Editing a nanobody against ribosomal protein S18-alanine N-acetyltransferase

The target is ribosomal protein S18-alanine N-acetyltransferase from Paraglaciecola.

Target sequence: MSLHFTPLTEENSQLGFQIHSNSQFKPWSRNVYDDCLTPPYFAYYLEFEDQFLGYFIGMKVVDEATLIDIAVDKKNRGQGAGRKLLEHFIESCRRDNIQKVWLEVRESNFAAIRLYESVGFNIVETRRDYYPAKVGTEDAYIMCLELRFYQP

Starting nanobody, numbered sequentially along the chain: QVQLQESGGGLVQAGGSLRLSCAASGTISRNSRMGWYRQAPGKERELVAGIYAGGTIKYADSVKGRFTISRDNAKNTVYLQMNSLKPEDTAVYYCAVKEVPRPGYGDDYYYWGQGTQVTVSS

Co-folded model of the target and the binder:
Amino acid sequence: MSLHFTPLTEENSQLGFQIHSNSQFKPWSRNVYDDCLTPPYFAYYLEFEDQFLGYFIGMKVVDEATLIDIAVDKKNRGQGAGRKLLEHFIESCRRDNIQKVWLEVRESNFAAIRLYESVGFNIVETRRDYYPAKVGTEDAYIMCLELRFYQP
Amino acid sequence: QVQLQESGGGLVQAGGSLRLSCAASGTISRNSRMGWYRQAPGKERELVAGIYAGGTIKYADSVKGRFTISRDNAKNTVYLQMNSLKPEDTAVYYCAVKEVPRPGYGDDYYYWGQGTQVTVSS
Repeated sequence: MSLHFTPLTEENSQLGFQIHSNSQFKPWSRNVYDDCLTPPYFAYYLEFEDQFLGYFIGMKVVDEATLIDIAVDKKNRGQGAGRKLLEHFIESCRRDNIQKVWLEVRESNFAAIRLYESVGFNIVETRRDYYPAKVGTEDAYIMCLELRFYQP
Repeated sequence: QVQLQESGGGLVQAGGSLRLSCAASGTISRNSRMGWYRQAPGKERELVAGIYAGGTIKYADSVKGRFTISRDNAKNTVYLQMNSLKPEDTAVYYCAVKEVPRPGYGDDYYYWGQGTQVTVSS
């Protein structure tokens, strides 16, 4: 496979920001996106044959980590890029001796939730009215992976 | 809602020391940065020091070696030990909590204190 992970930085952030903006109902500004690419955040993008497929942004604090954002370009969805991104994030956390990984996800994002469960994440909390939506709000699931249970 | 209570400012002679404290009421995330900004008259507010729960620390160049930031995660309290104070350190010092921005939630992720005056006389 010629899949390649590259550090996502302020200098190469344009395509990642475009994907972020197209994926979110109420996106971050460019300045906020770029700030999330500097320490203590860590971020990578996935490319295949010079095609930018998607990215993740994470943060590690003590022995826990958060998957802050993960997105795949709409044109490249359904081909396993999201799983590759997630696995890379988790392996980085394992190398740094992280014990738990956290994330937040819209309850309606069934595909993402199934992906997270497939690697060992569990729903541990529901937060009502957490996300803005076109009509009203939407609840979020808080999910956690204990890395001793990780299933690659 | 997070509210920030600052203390420890005041008047001190050059070469002296002060210790600022700031306690957060309410819940802050495990990923938040607590820290201090300052604003002197006629100048822009600038970061002085910040600290994450995991111990990652950032200092402005102008205070490195003189100021030390620390954090008590159990108390949601941040401290700034200011040594070898100079007249140039005179400013209003603001406690700040920088939360992790949430995708799909826009840019609203800072909480600010009311500020405490630090004055360093010659």

All structures and outcomes here are computed predictions, and none has been tested at the bench.

1. The first mutant, Pro101Val + Tyr105Phe + Asp107Arg in CDR3, is computed to be neutral, so the starting design remains the incumbent. Val101 keeps proline's contacts with target Trp28 and Val32 but not Cys36. Phe105 trades a backbone hydrogen bond with target Lys26 for packing against Tyr130 and Tyr131, and Arg107 loses aspartate's hydrogen bonds to target Ser29. A new salt bridge from binder Arg102 to target Glu104 may help offset the losses.

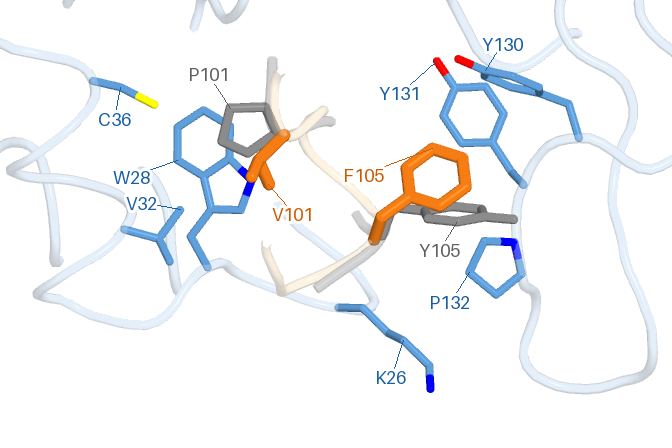
Pro101Val and Tyr105Phe near target Trp28, Val32, Tyr130 and Pro132, with old side chains gray, new ones orange and target residues blue. In every panel, a dashed line is a polar contact in that particular model; the text counts only contacts that most of the models share.

2. Asn31Leu, in CDR1, gives a poorer predicted binder. Asparagine lies against target Met59 and hydrogen-bonds to Thr66, whereas leucine finds no lasting partner. Binder Arg30 also loses its salt bridge to target Glu64, and new polar contacts from binder residues 30, 32 and 33 apparently do not compensate.

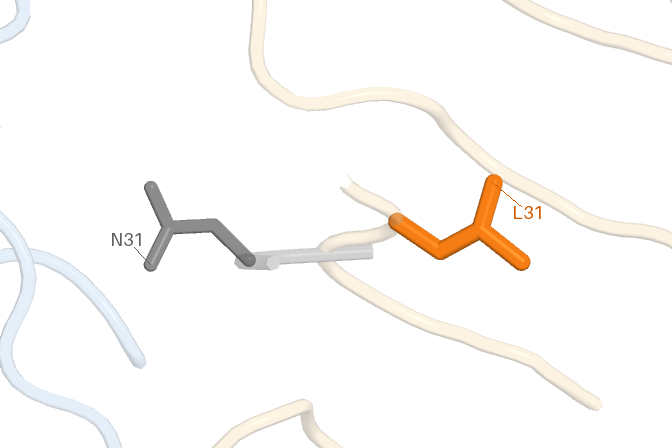
Asn31Leu, with the old binder laid onto the new pose and no target residue near enough to draw.

3. Tyr109Trp leaves predicted binding about the same and is not kept. The CDR3 tyrosine rests on target Val32, while the larger tryptophan makes no stable contact, which suggests that this packing contributes little.

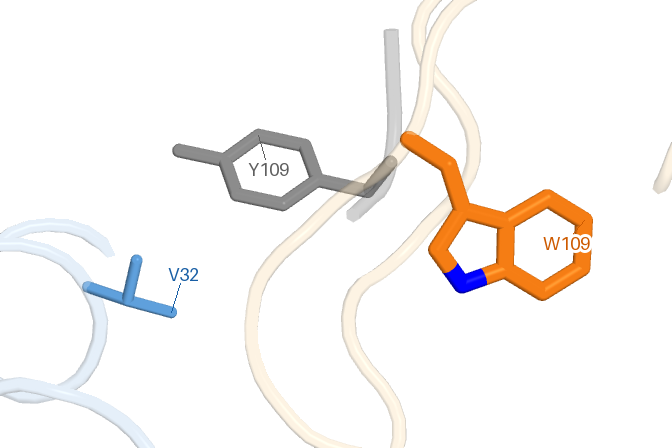
Tyr109Trp beside target Val32.

4. Gly54Asp, in CDR2, is computed to be unfavorable. Glycine only grazes target Val61 and Val62. Aspartate presses against Val61, and binder Val100 loses contact with target Met59. Placing a carboxylate against a hydrophobic side chain probably costs more than the added packing returns.

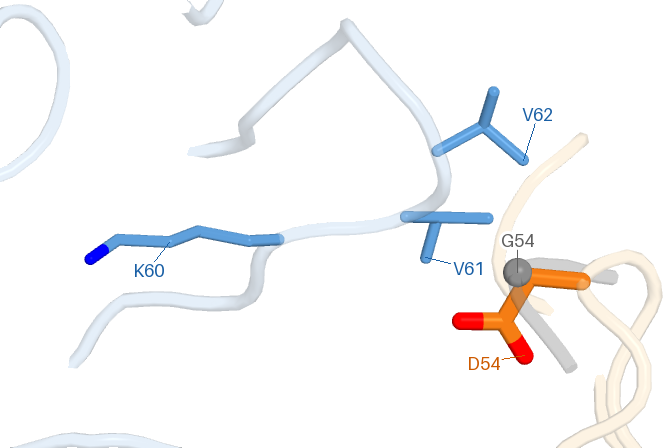
Gly54Asp beside target Lys60, Val61 and Val62.

5. The mutant Arg30Leu + Gly106Ser + Asp107Ser is a poorer predicted binder. Leu30 touches target Val61 and Glu64 but lacks arginine's salt bridge to Glu64 and its contact with target Trp102. CDR3 loses its backbone hydrogen bonds with target Lys26 and the bonds from position 107 to target Ser29. With both loops changed, this mutant cannot show which edit is responsible.

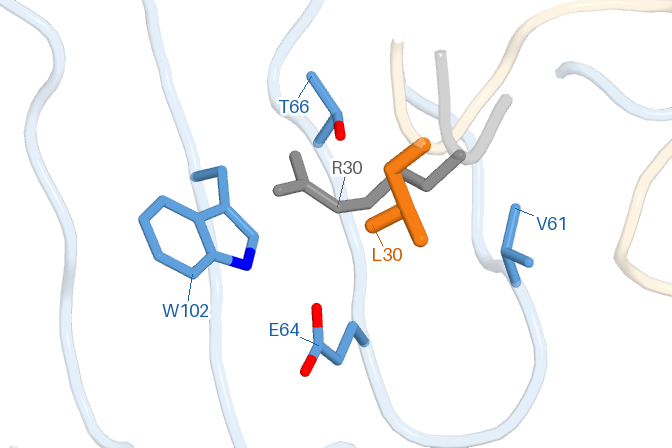
Arg30Leu among target Val61, Glu64, Thr66 and Trp102.

6. Tyr52Phe, which removes a hydroxyl from CDR2, is computed to be unfavorable. Both rings sit against target Pro40 and Met59, and the only contact lost is between binder Val100 and target Met59. The contacts do not clearly explain this result.

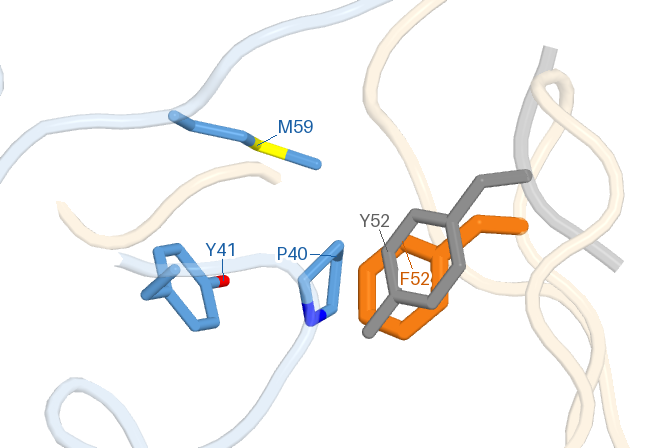
Tyr52Phe beside target Pro40, Tyr41 and Met59.

7. Arg30Lys + Asn31Ile + Arg102Met makes a poorer predicted binder. Lys30 keeps the positive charge but not the salt bridge to target Glu64, and Ile31 loses asparagine's hold on target Met59 and Thr66. Met102 retains the backbone hydrogen bond to target Trp28 but leaves Tyr130 for Glu104. The lost polar contacts plausibly outweigh those gained nearby, though the edits cannot be judged separately.

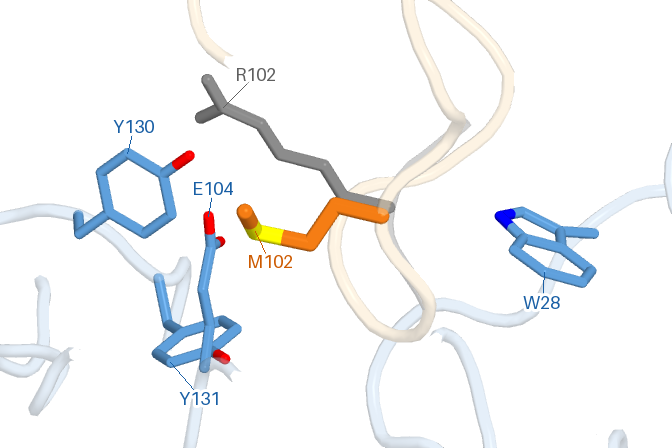
Arg102Met among target Trp28, Glu104, Tyr130 and Tyr131.

8. With Tyr52His, the nanobody is a poorer predicted binder than the incumbent. Histidine contacts target Val61 instead of Pro40 and Met59. The smaller, more polar ring may suit that nonpolar patch less well, but since phenylalanine also falls short, the preference seems to be for tyrosine itself.

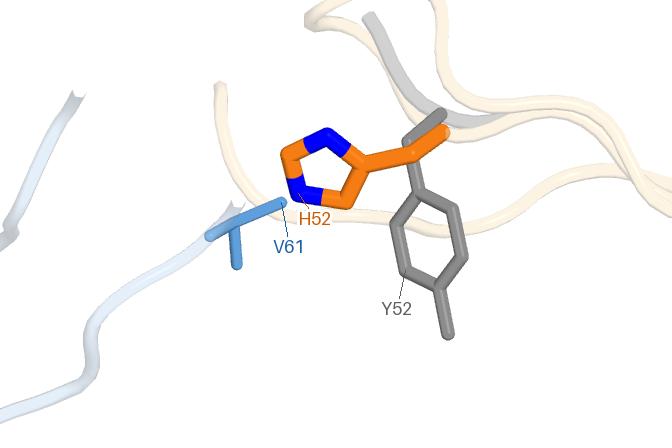
Tyr52His near target Val61, with the old binder laid onto the new pose.

9. Asn31Asp + Asp107Phe + Tyr109Asp is computed to be neutral, and the incumbent stays. Asp31, close to asparagine in shape, preserves the contact with target Met59 and the hydrogen bond to Thr66. CDR3 lets go of target Lys26, Ser29, Val32 and Pro132, while binder Arg102 gains a salt bridge to target Glu104. The lost contacts may be dispensable, or balanced by that gain.

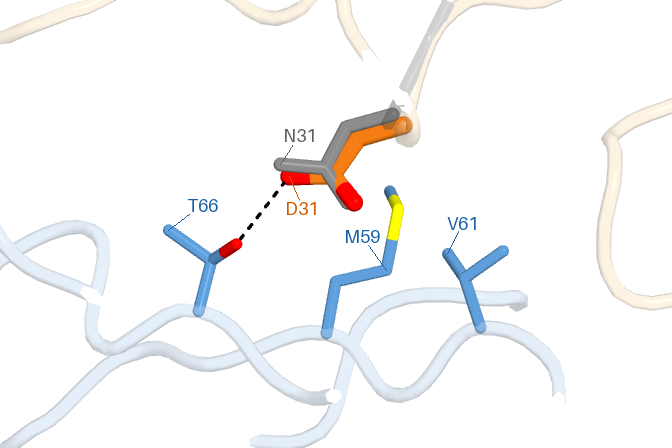
Asn31Asp beside target Met59, Val61 and Thr66.

10. The CDR2 edit Thr56Gly is computed to be unfavorable. Threonine leans on target Pro40, whereas glycine only skims Val61 and Val62. Binder Tyr52 also moves from target Pro40 to Val61, and binder Lys98 loses its salt bridge to target Asp35. The threonine may therefore help seat the nanobody as a whole.

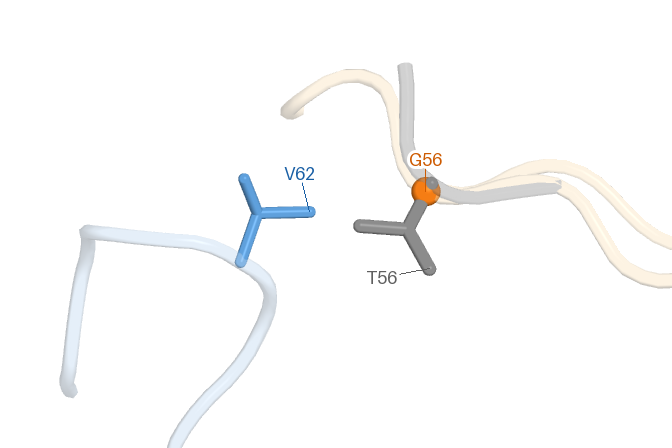
Thr56Gly near target Val62, with the old binder laid onto the new pose.

11. Gly104Tyr, in CDR3, yields a poorer predicted binder. The ring lies against target Gln24, Arg106 and Tyr131, but glycine's backbone hydrogen bond to Gln24 disappears, as does the bond between binder Tyr105 and target Lys26. A bulky aromatic group may gain its packing here at the expense of the loop's fit.

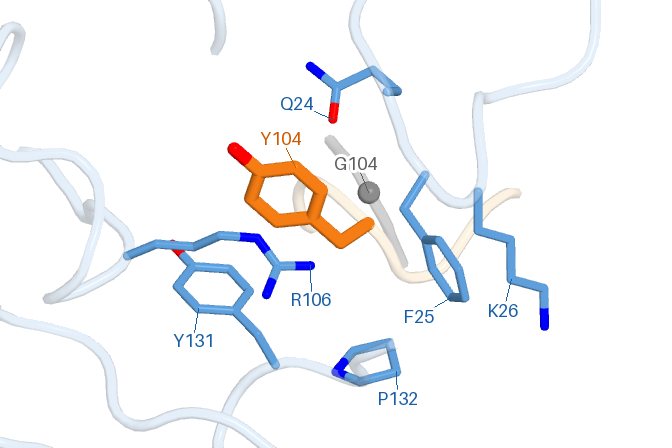
Gly104Tyr among target Gln24, Lys26, Arg106 and Tyr131.

12. Arg30Leu on its own is computed to be unfavorable. Leucine reaches target Val61 but gives up the salt bridge to Glu64 and the packing against Trp102. This edit thus hurts without the serines of mutant 5, probably because the site favors a long, positively charged side chain.

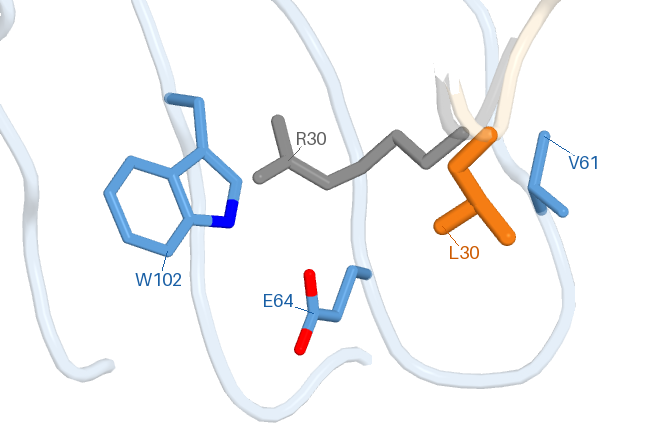
Arg30Leu near target Val61, Glu64 and Trp102.

13. Tyr109Met makes no appreciable difference to predicted binding and is not carried forward. Like tryptophan and aspartate, methionine drops the contact with target Val32, further evidence that binder position 109 is tolerant.

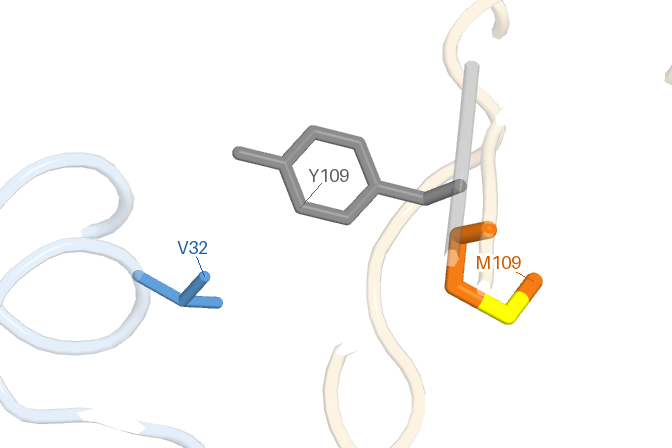
Tyr109Met beside target Val32.

14. Gly104Asp gives a better predicted binder, which becomes the incumbent. Aspartate keeps glycine's backbone hydrogen bond to target Gln24 and adds a salt bridge to Arg106 and a hydrogen bond to the backbone of Phe25. It also nestles against these residues and target Tyr131, while binder Pro103 eases away from target Gln24 and Ile68. The contrast with tyrosine suggests that this site rewards a compact side chain that can pair with its polar groups.

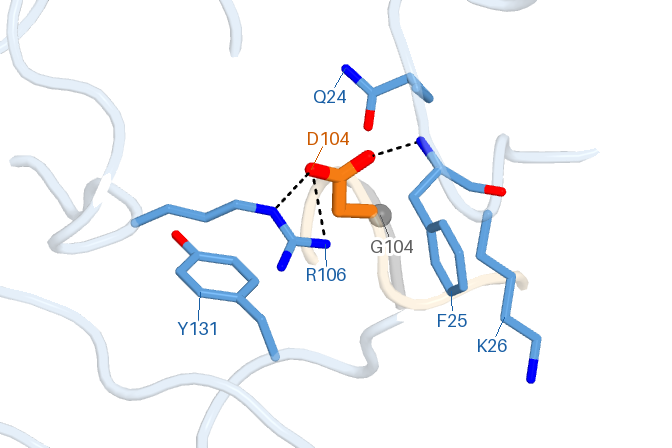
Gly104Asp among target Gln24, Phe25, Arg106 and Tyr131.

15. Val100Ala, in CDR3, is computed to be favorable and joins Gly104Asp in the incumbent. Before the edit, valine contacts target Tyr41 and Ile68, whereas alanine merely brushes Tyr41 and Met59. Elsewhere, binder Thr56 gains contact with target Pro39, and binder Lys58 exchanges its hydrogen bond to that proline's backbone for a salt bridge to target Asp35. The smaller side chain may let the CDR2 side settle more comfortably.

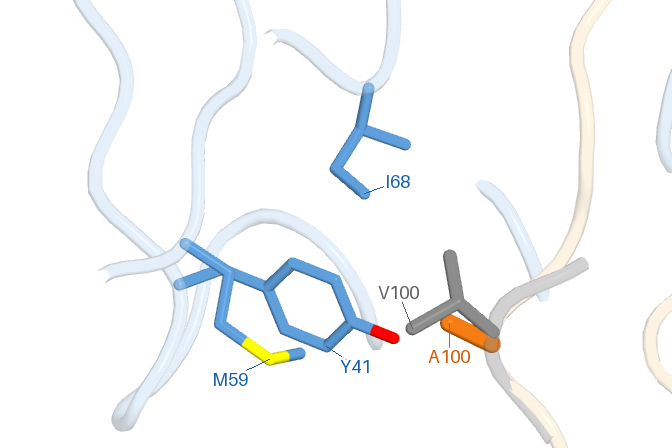
Val100Ala near target Tyr41, Met59 and Ile68.

16. Tyr105Gly is computed to be neutral, leaving the incumbent unchanged. Tyrosine rests against target Pro132, while glycine makes only glancing contact with Lys26, Tyr131 and Pro132. The tyrosine ring apparently adds little in this setting.

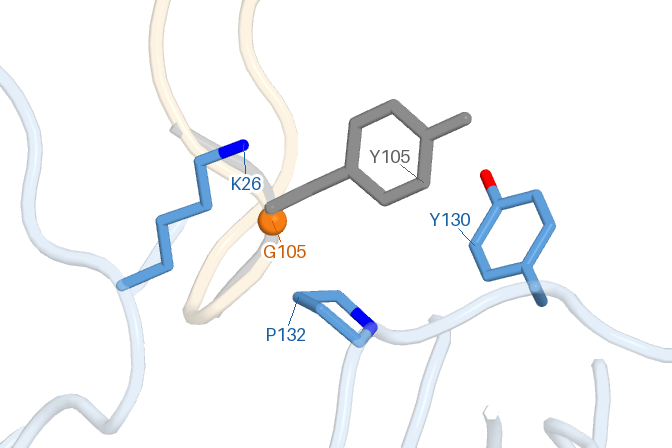
Tyr105Gly near target Lys26, Tyr130 and Pro132.

17. The mutant Ala53Leu + Pro103Ala + Tyr105His is a better predicted binder and takes over as the incumbent. In CDR2, Leu53 covers target Val61 and Val62, a hydrophobic patch that alanine hardly reaches. Ala103 touches the target as lightly as proline does. His105 keeps the contact with target Pro132, adds Tyr130 and Tyr131, and hydrogen-bonds to the Tyr130 backbone. Binder Arg30 gains a salt bridge to target Asp63, while binder Asp104 loses packing against target Arg106 but keeps their salt bridge. Leu53 and His105 are plausible contributors, but no mutant isolates either.

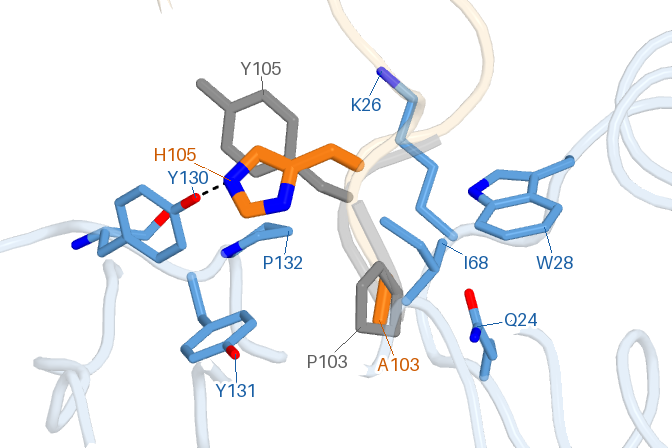
Tyr105His and Pro103Ala near target Gln24, Trp28, Tyr130, Tyr131 and Pro132.

The best design overall carries Ala53Leu + Val100Ala + Pro103Ala + Gly104Asp + Tyr105His. It is a far better predicted binder than the starting nanobody, and its interface is modelled with confidence.

Final sequence: QVQLQESGGGLVQAGGSLRLSCAASGTISRNSRMGWYRQAPGKERELVAGIYLGGTIKYADSVKGRFTISRDNAKNTVYLQMNSLKPEDTAVYYCAVKEAPRADHGDDYYYWGQGTQVTVSS

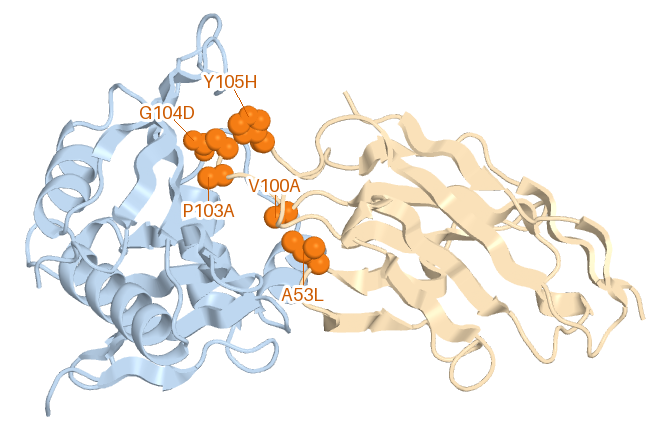
The final complex, with the target pale blue, the binder pale orange and the side chains that differ from the start as orange spheres.

Against this target, the predictions favor matched charges and hydrogen bonds around a few hydrophobic patches. In CDR1, that means Arg30 facing target Asp63 and Glu64, and a small polar residue at 31 to bond with target Thr66. In CDR2, they favor Tyr52 and Thr56 around target Pro40, with binder Lys58 joining Lys98 of CDR3 at target Asp35. In CDR3, the clearest preferences are a small alanine at 100 and aspartate at 104, paired with target Arg106. Leu53 on the target's valine pair and His105 along target Tyr130 to Pro132 are favored as a set with Ala103, while binder position 109 accepts varied side chains.

The predictions argue against leucine at binder position 30 or 31, phenylalanine or histidine at 52, aspartate at 54 next to target Val61, glycine at 56 and a bulky tyrosine at 104.